The starting design was a 67-residue minibinder against menaquinone-specific isochorismate synthase from Pseudomonadota.

Target sequence: MQSLTTALENLLRHLSQEIPATPGIRVIDIPFPLKDAFDALSWLASQQTYPQFYWQQRNGDEEAAVLGAITRFTSLDQAQTFLRQHPEHADLRIWGLNAFDPSQGNLLLPRLEWRRCGGKATLRLTLFSESSLQHDAIKAKEFIAALVSIKPCLGYI

Starting sequence: MSAQFVILSRRPLSGPYYAIALTPDEILRFPVEADDDGVAQASDEDMEVIDAETDPELLARLERARR

Backbone model:
């Protein structure tokens, strides 16, 4: 719980001071100490913001939780083209449902992503804009402000 | 078979995964298979709705978190 609160405060600090007014992608990764138990899936479920996706390797070595979306793609091809156009961000992930009907596609570039690999975790905030990353940073601050204060995801009970 | 749940990346995705999509009304779990093209997919034929019969402990845990 303290790790998440601290990481979110660090994200807000980055959003206030380091964002250019140019188009593009910016990724802000904050280290997330794992010395406190953190139930990422329950935390994700406790939020009122959507979309919400989670995955883990079956052997438990990796997991991720994503919350919110910056932009939407209506097809696999559109999403793959986006990734090819941004080779400097090779570890971006696009998530969601790829429907046969393109009008129902819901592939998303996530706003907030918690990732764990083994004993290391990060909280990632992604910005993207075709015009100004500063404009998108305002939306990202509003997104963080809408997050539910962290009480029920680790509360019993 | 059409893919229902997808993760795309330029880096290879390896190993089998479980993915969960949470909506206000449903908890959907997918066994996800990844290939070397950076696509991890599951079909809706493999989708499992999490409920009191399929995984009562996960359902109770997540419903408690939602309160």

Every structure here was predicted, and every binding outcome was computed from those structures rather than measured.

The binder paired two strands with the target's strands through backbone hydrogen bonds. Its first strand ran along target Ile94 and Gly96, laying Phe5 and Ile7 over a largely aromatic patch. Its second bonded to target Gln52, Tyr54, Gln56 and Arg58. The binder's helix rested on a target helix, with Leu62 against target Leu41 and Ala45. This was the first working design, and each candidate was built from and compared with the working design of the moment.

## Candidate 1: F5P, L8Y, R10K, A21M

Together, F5P, L8Y, R10K and A21M left predicted binding about as it was. In the binder's first strand, Pro5 lost target Phe53 and Trp95, while the larger Tyr8 added Gln80 and Leu83. Loop residue Lys10 gave up target Leu83 and Arg84, and second-strand Met21 reached Leu97. Gains may have offset losses, and none of the mutations was kept.

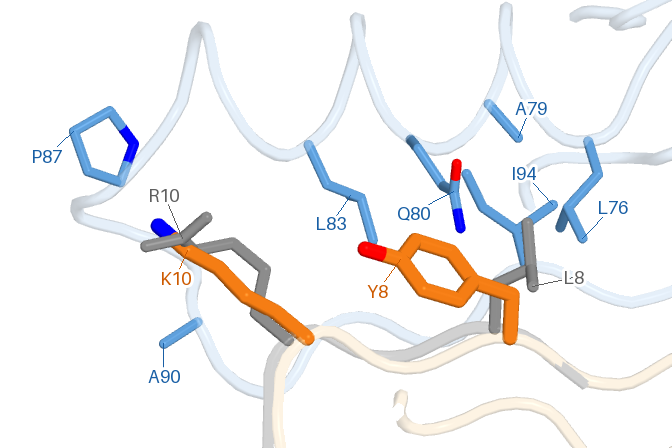
L8Y and R10K near target Leu76, Gln80, Leu83 and Ala90, with old side chains gray, new ones orange and target residues blue. Here and below, any dashes link polar atoms that lie close in one sampled model; some don't hold up in repeat predictions, and the text doesn't count them.

## Candidate 2: A21E

The binder carrying A21E matched the working design in predicted binding. Glutamate lay against target Phe53 as alanine had and found no charged partner, suggesting that this second-strand site tolerated a longer side chain without rewarding it. Alanine stayed.

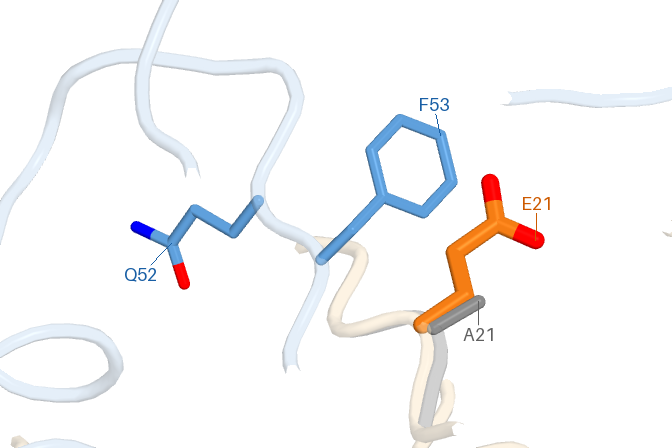
A21E beside target Gln52 and Phe53.

## Candidate 3: I7V, S9K, V32L, R66F

With I7V, S9K, V32L and R66F, the design was predicted to be a far poorer binder. Previously, binder Ile7 had covered target Trp55, Arg93 and Trp95, helix residue Arg66 had met target Ala45, and strand residues Ser9 and Val32 had only grazed the surface. The candidate could not be placed reliably on the target, so contacts could not identify the cause. It was discarded.

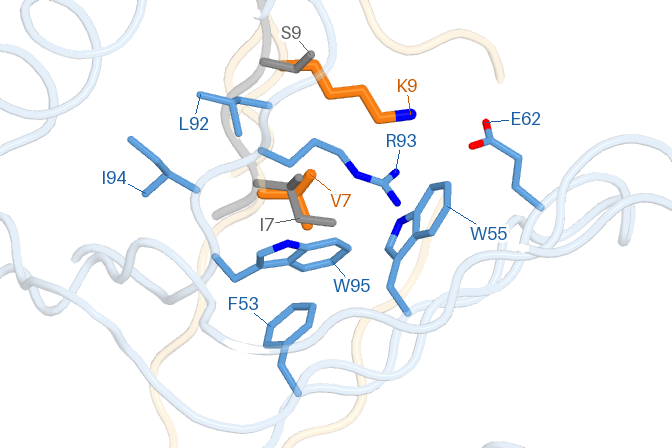
I7V and S9K with target Trp55, Leu92, Arg93 and Trp95.

## Candidate 4: I20M

I20M left modelled binding essentially unchanged. In the second strand, methionine preserved isoleucine's contacts with target Leu41 and Tyr54, including the backbone bond to Tyr54. One hydrophobic side chain apparently stood in for another, and Ile20 was retained.

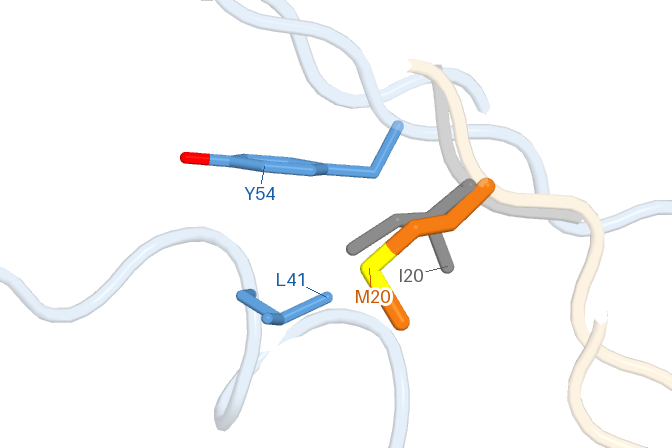
I20M against target Leu41 and Tyr54.

## Candidate 5: P31D

The binder carrying P31D outperformed the working design in predicted binding. Proline, in the third strand, had hardly reached target Arg58, whereas aspartate settled against it and formed a salt bridge. Because the mutation came alone, the gain belonged to it, most plausibly through this pairing of opposite charges. P31D was carried forward.

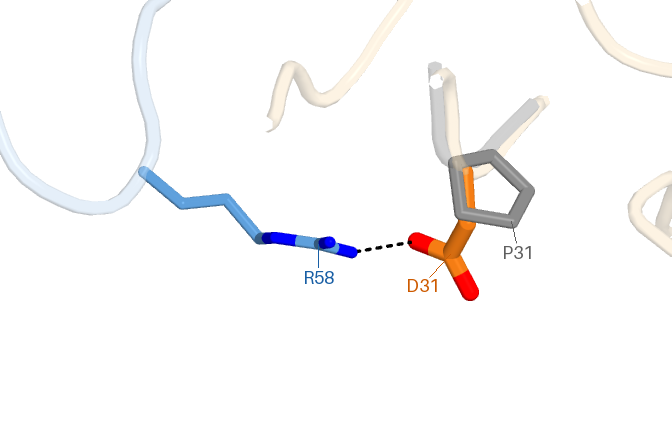
P31D next to target Arg58.

## Candidate 6: Y17F, A21M, E33F

Y17F, A21M and E33F gave a binder expected to be on par with the working design. In the second strand, Phe17 kept target Trp55 and Gln57 but lost Gln56, while Met21 again reached Leu97. In the third, replacing Glu33 removed a salt bridge to target Arg58. That bridge was perhaps dispensable with binder Asp31 nearby, or its loss was offset. Nothing was adopted.

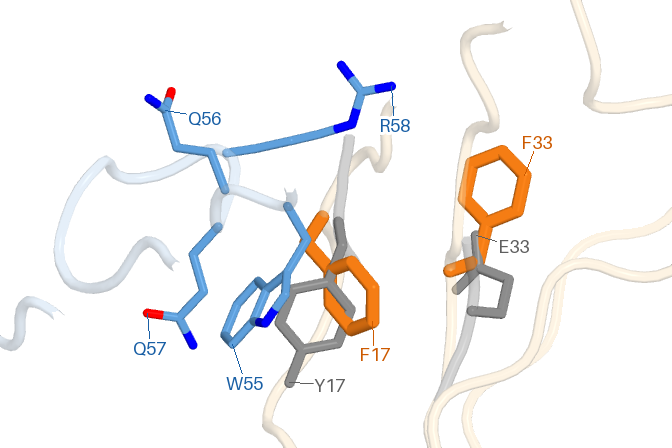
Y17F and E33F with target Trp55, Gln56, Gln57 and Arg58.

## Candidate 7: I7Y, P16W, D44F

I7Y, P16W and D44F made no clear difference to computed binding. Binder Tyr7 kept isoleucine's partners and added a hydrogen bond to target Arg93. Second-strand Trp16 merely reproduced proline's contacts with target Arg58, and loop residue Phe44 found no lasting partner. Binder Arg10 and Ser14 also lost contacts, so the added aromatic bulk seemed to bring no net benefit. The working design stood.

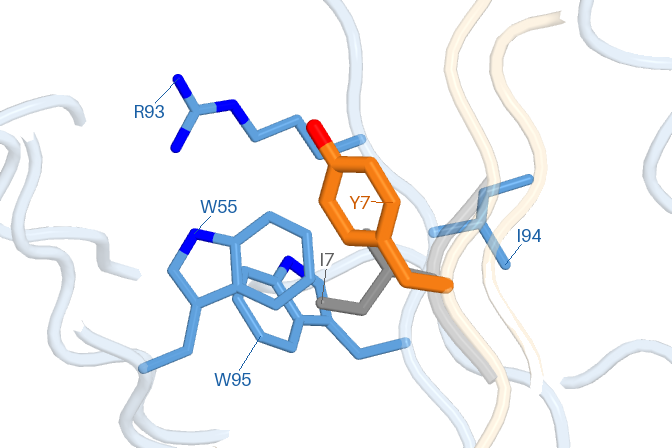
I7Y among target Trp55, Arg93 and Trp95.

## Candidate 8: L13Q, S14G, P16Y, A65L

The binder carrying L13Q, S14G, P16Y and A65L fell below the working design in predicted binding. Tyr16 added a backbone hydrogen bond to target Asn59, and helix residue Leu65 reached target Ser46. However, the binder's loop lost the Ser14 backbone bond to target Gln57, and neither Gln13 nor Gly14 held a contact. Glycine may have loosened the loop, though its effect was not isolated. The set was dropped.

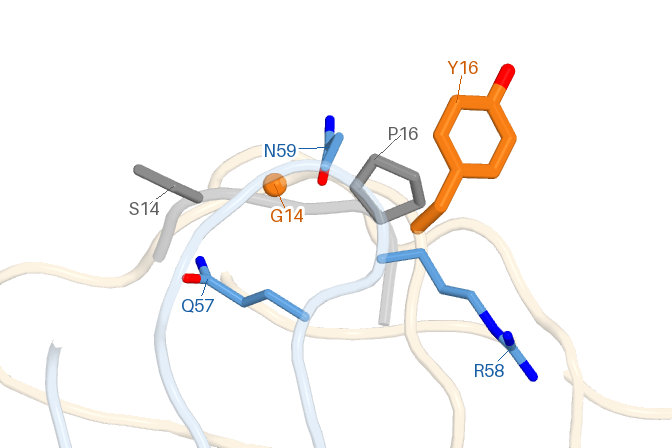
P16Y and S14G near target Gln57, Arg58 and Asn59.

## Candidate 9: L13G, D31A, L62Y

With L13G, D31A and L62Y, the prediction was for a poorer binder. Ala31 could not form the salt bridge to target Arg58, and Tyr62 in the helix kept target Ala45 but lost Leu41. Gly13 replaced a loop residue that had made little contact. Either the missing charge or the altered helix packing could have been responsible, and the candidate was set aside.

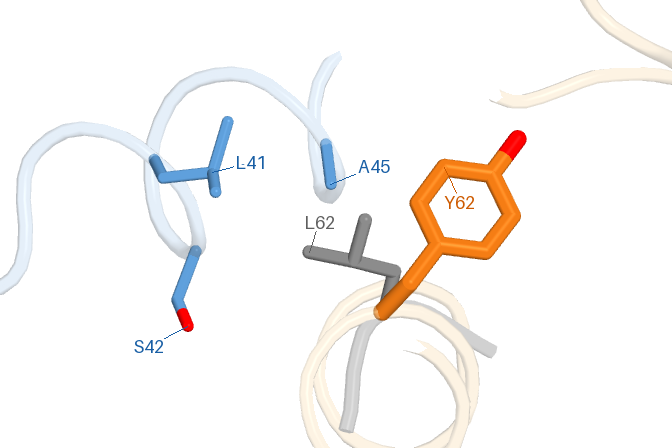
L62Y with target Leu41, Ser42 and Ala45.

## Candidate 10: L62Y

On its own, L62Y weakened predicted binding. Tyrosine again lost leucine's contact with target Leu41, and binder Arg61 lost its hydrogen bond to target Ser42. The large ring probably fitted poorly between the helices, which could also explain at least part of the previous result. Leu62 stayed.

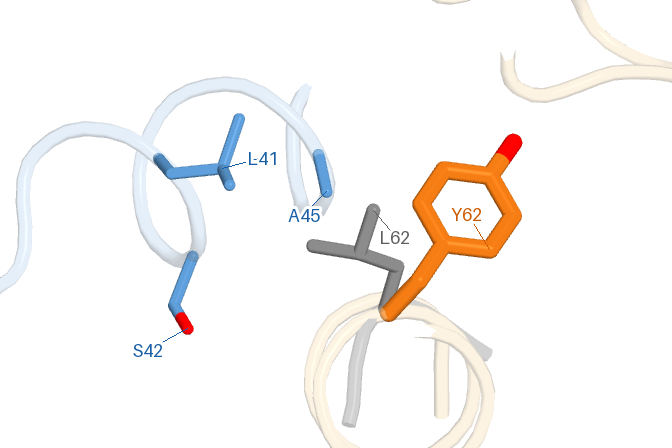
L62Y as a single mutation, beside target Leu41, Ser42 and Ala45.

## Candidate 11: I7A, Y18F, I20E, D31P

The binder carrying I7A, Y18F, I20E and D31P fell far short of the working design in modelled binding. Ala7 no longer reached target Arg93, Glu20 lost target Leu41, and Pro31 gave up the salt bridge to target Arg58. Phe18 kept tyrosine's contacts. Placing a charge at the hydrophobic site of Ile20 was plausibly costly, but the losses could not be separated. All four were rejected.

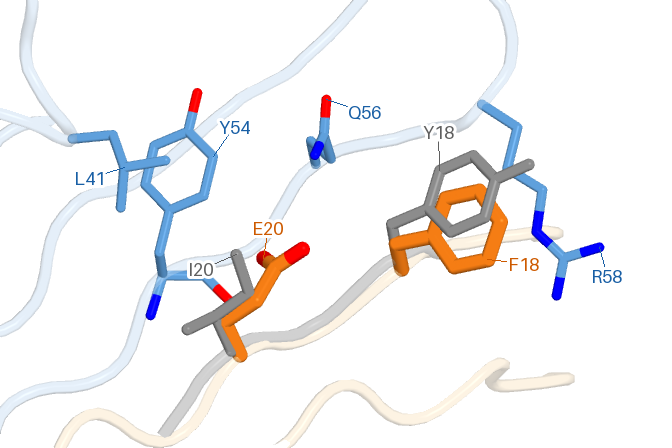
Y18F and I20E with target Leu41, Tyr54, Gln56 and Arg58.

## Candidate 12: Q4R, P16R, Y18D, A21V

Q4R, P16R, Y18D and A21V produced a design predicted to bind better. In the second strand, Asp18 kept tyrosine's contacts and added a salt bridge to target Arg58, while Val21 touched target Leu97 as well as Phe53. First-strand Arg4 also gained Leu97, plus another hydrogen bond to the backbone of target Asn98.

Binder Arg16 brought a like charge close to target Arg58, a repulsion that the nearby aspartates may have softened. The new salt bridge echoed P31D, but no single mutation could be credited. All four entered the working design.

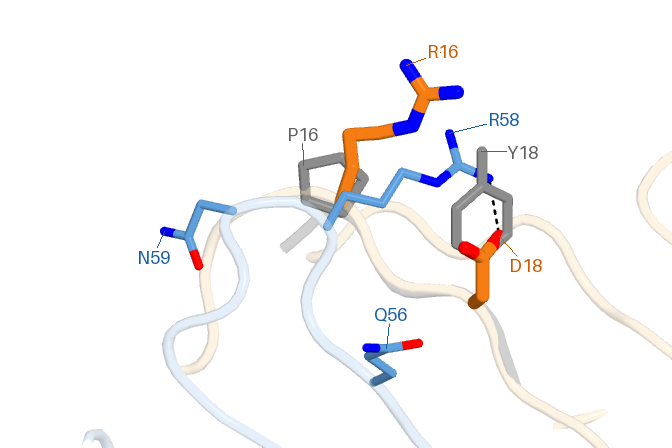
Y18D and P16R near target Gln56, Arg58 and Asn59.

## Candidate 13: S2I, V6M, R11Y, I20F

S2I, V6M, R11Y and I20F left expected binding much the same. Near the binder's N-terminus, Ile2 gained target Asn98. Binder Met6, Tyr11 and Phe20 kept their predecessors' partners, while Leu8 lost target Ala79 and Arg10 lost target Ala90. Position 20 again seemed to accept a different hydrophobic side chain. None was carried forward.

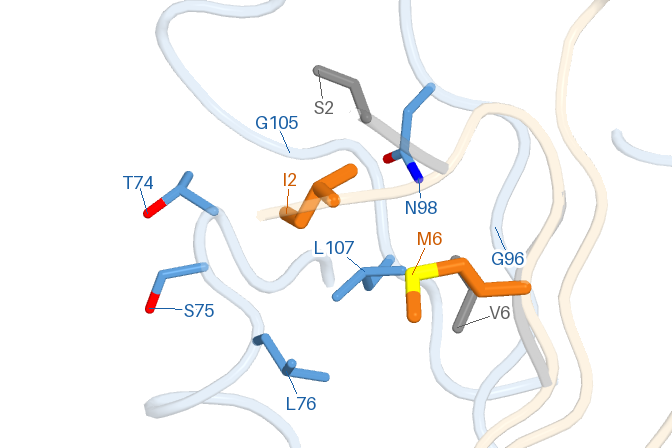
V6M and S2I near target Gly96, Asn98 and Leu107.

## Candidate 14: I7L, V39K, L62I

The binder carrying I7L, V39K and L62I surpassed the working design in predicted binding. Leu7 kept target Trp55, Arg93 and Trp95, and fourth-strand Lys39, like valine, only brushed target Gln80. Ile62 touched target Leu41 and Ala45, where leucine had by then touched only Leu41. Elsewhere, binder Tyr17 gained a hydrogen bond to target Glu62. These modest shifts did not single out a cause, and all three mutations were kept.

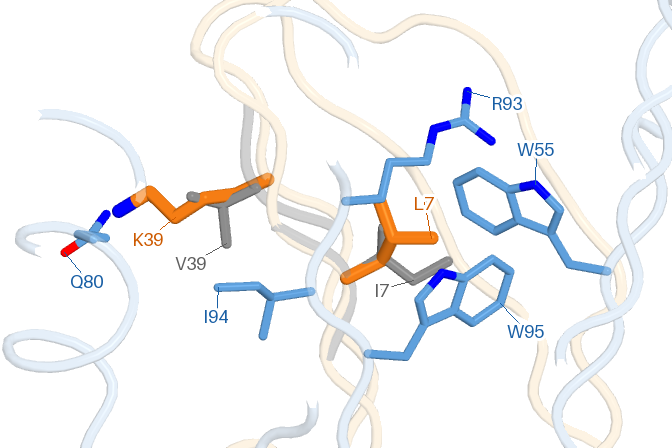
I7L and V39K with target Trp55, Gln80, Arg93 and Trp95.

## Candidate 15: R4Q, R10P, R16P, D31R

With R4Q, R10P, R16P and D31R, the design was expected to be a poorer binder. Gln4 lost target Leu97 and the extra bond to Asn98, and Pro10 lost target Pro87. Pro16 removed a positive charge near target Arg58, but Arg31 put one where a salt bridge had been. That reversal was a plausible cause, although it was not tested alone. The working design was retained.

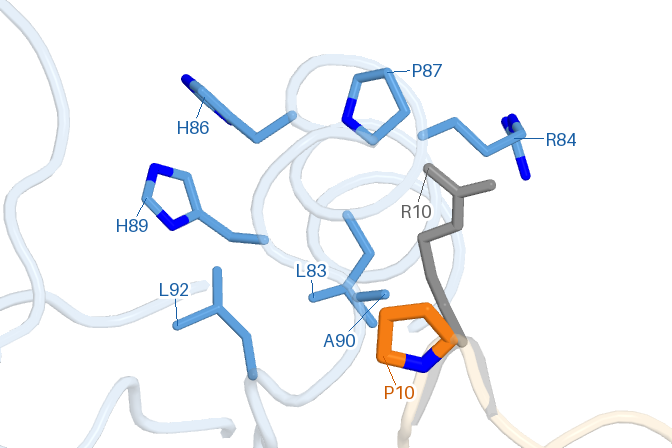
R10P near target Leu83, Pro87 and Ala90.

## Candidate 16: I62L

The reversion I62L left predicted binding about level. Leucine held target Leu41 but lost Ala45, while binder Arg61 regained target Ser42 and binder Arg66 regained Ala45. Either isomer therefore appeared to suit the helix, suggesting that the gain in candidate 14 owed more to I7L, V39K or both. Ile62 stayed.

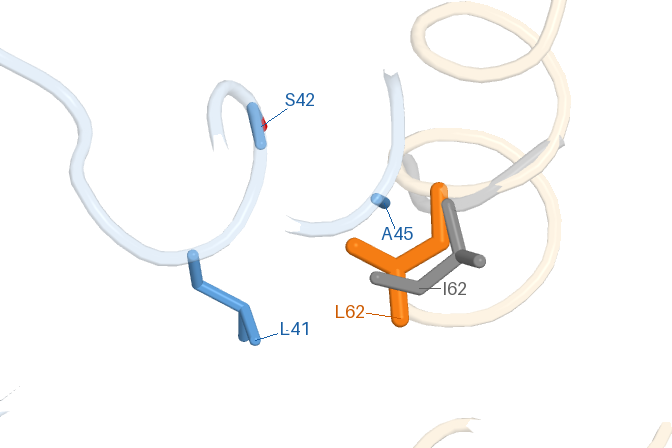
I62L against target Leu41, Ser42 and Ala45.

## The final design

The best design was candidate 14, which carried Q4R, I7L, P16R, Y18D, A21V, P31D, V39K and L62I. It was predicted to bind far better than the starting design, and its interface was modelled with confidence.

Final sequence: MSARFVLLSRRPLSGRYDAIVLTPDEILRFDVEADDDGKAQASDEDMEVIDAETDPELLARIERARR

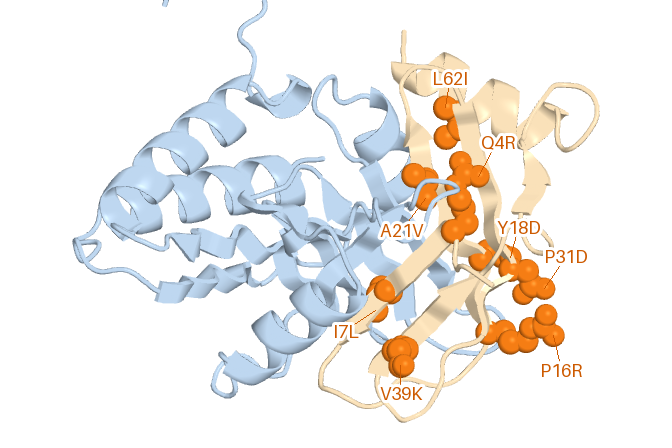
The final complex, with the target pale blue, the binder pale orange and side chains that differ from the start as orange spheres.

## What the predictions favored

The predictions favored a binder whose first two strands paired with the target's backbone and covered its hydrophobic surface. Binder Phe5 and Leu7 lay on target Trp55 and Trp95, Leu8 on target Leu76 and Ala79, and Val21 on target Phe53 and Leu97. Position 21 was permissive, while position 20, against target Leu41 and Tyr54, accepted isoleucine, methionine or phenylalanine. In the helix, position 62 was best served by leucine or isoleucine touching target Leu41.

The clearest preference was for negative charge beside target Arg58. Aspartate at binder position 31 improved predicted binding by itself, aspartate at 18 belonged to another improvement, and every candidate that removed Asp31 fared worse.

The predictions argued directly against tyrosine at binder position 62. With less certainty, because these mutations came in groups, they also disfavored shrinking position 7 to valine or alanine, putting glutamate at 20, and introducing glycine into the loop at 13 or 14.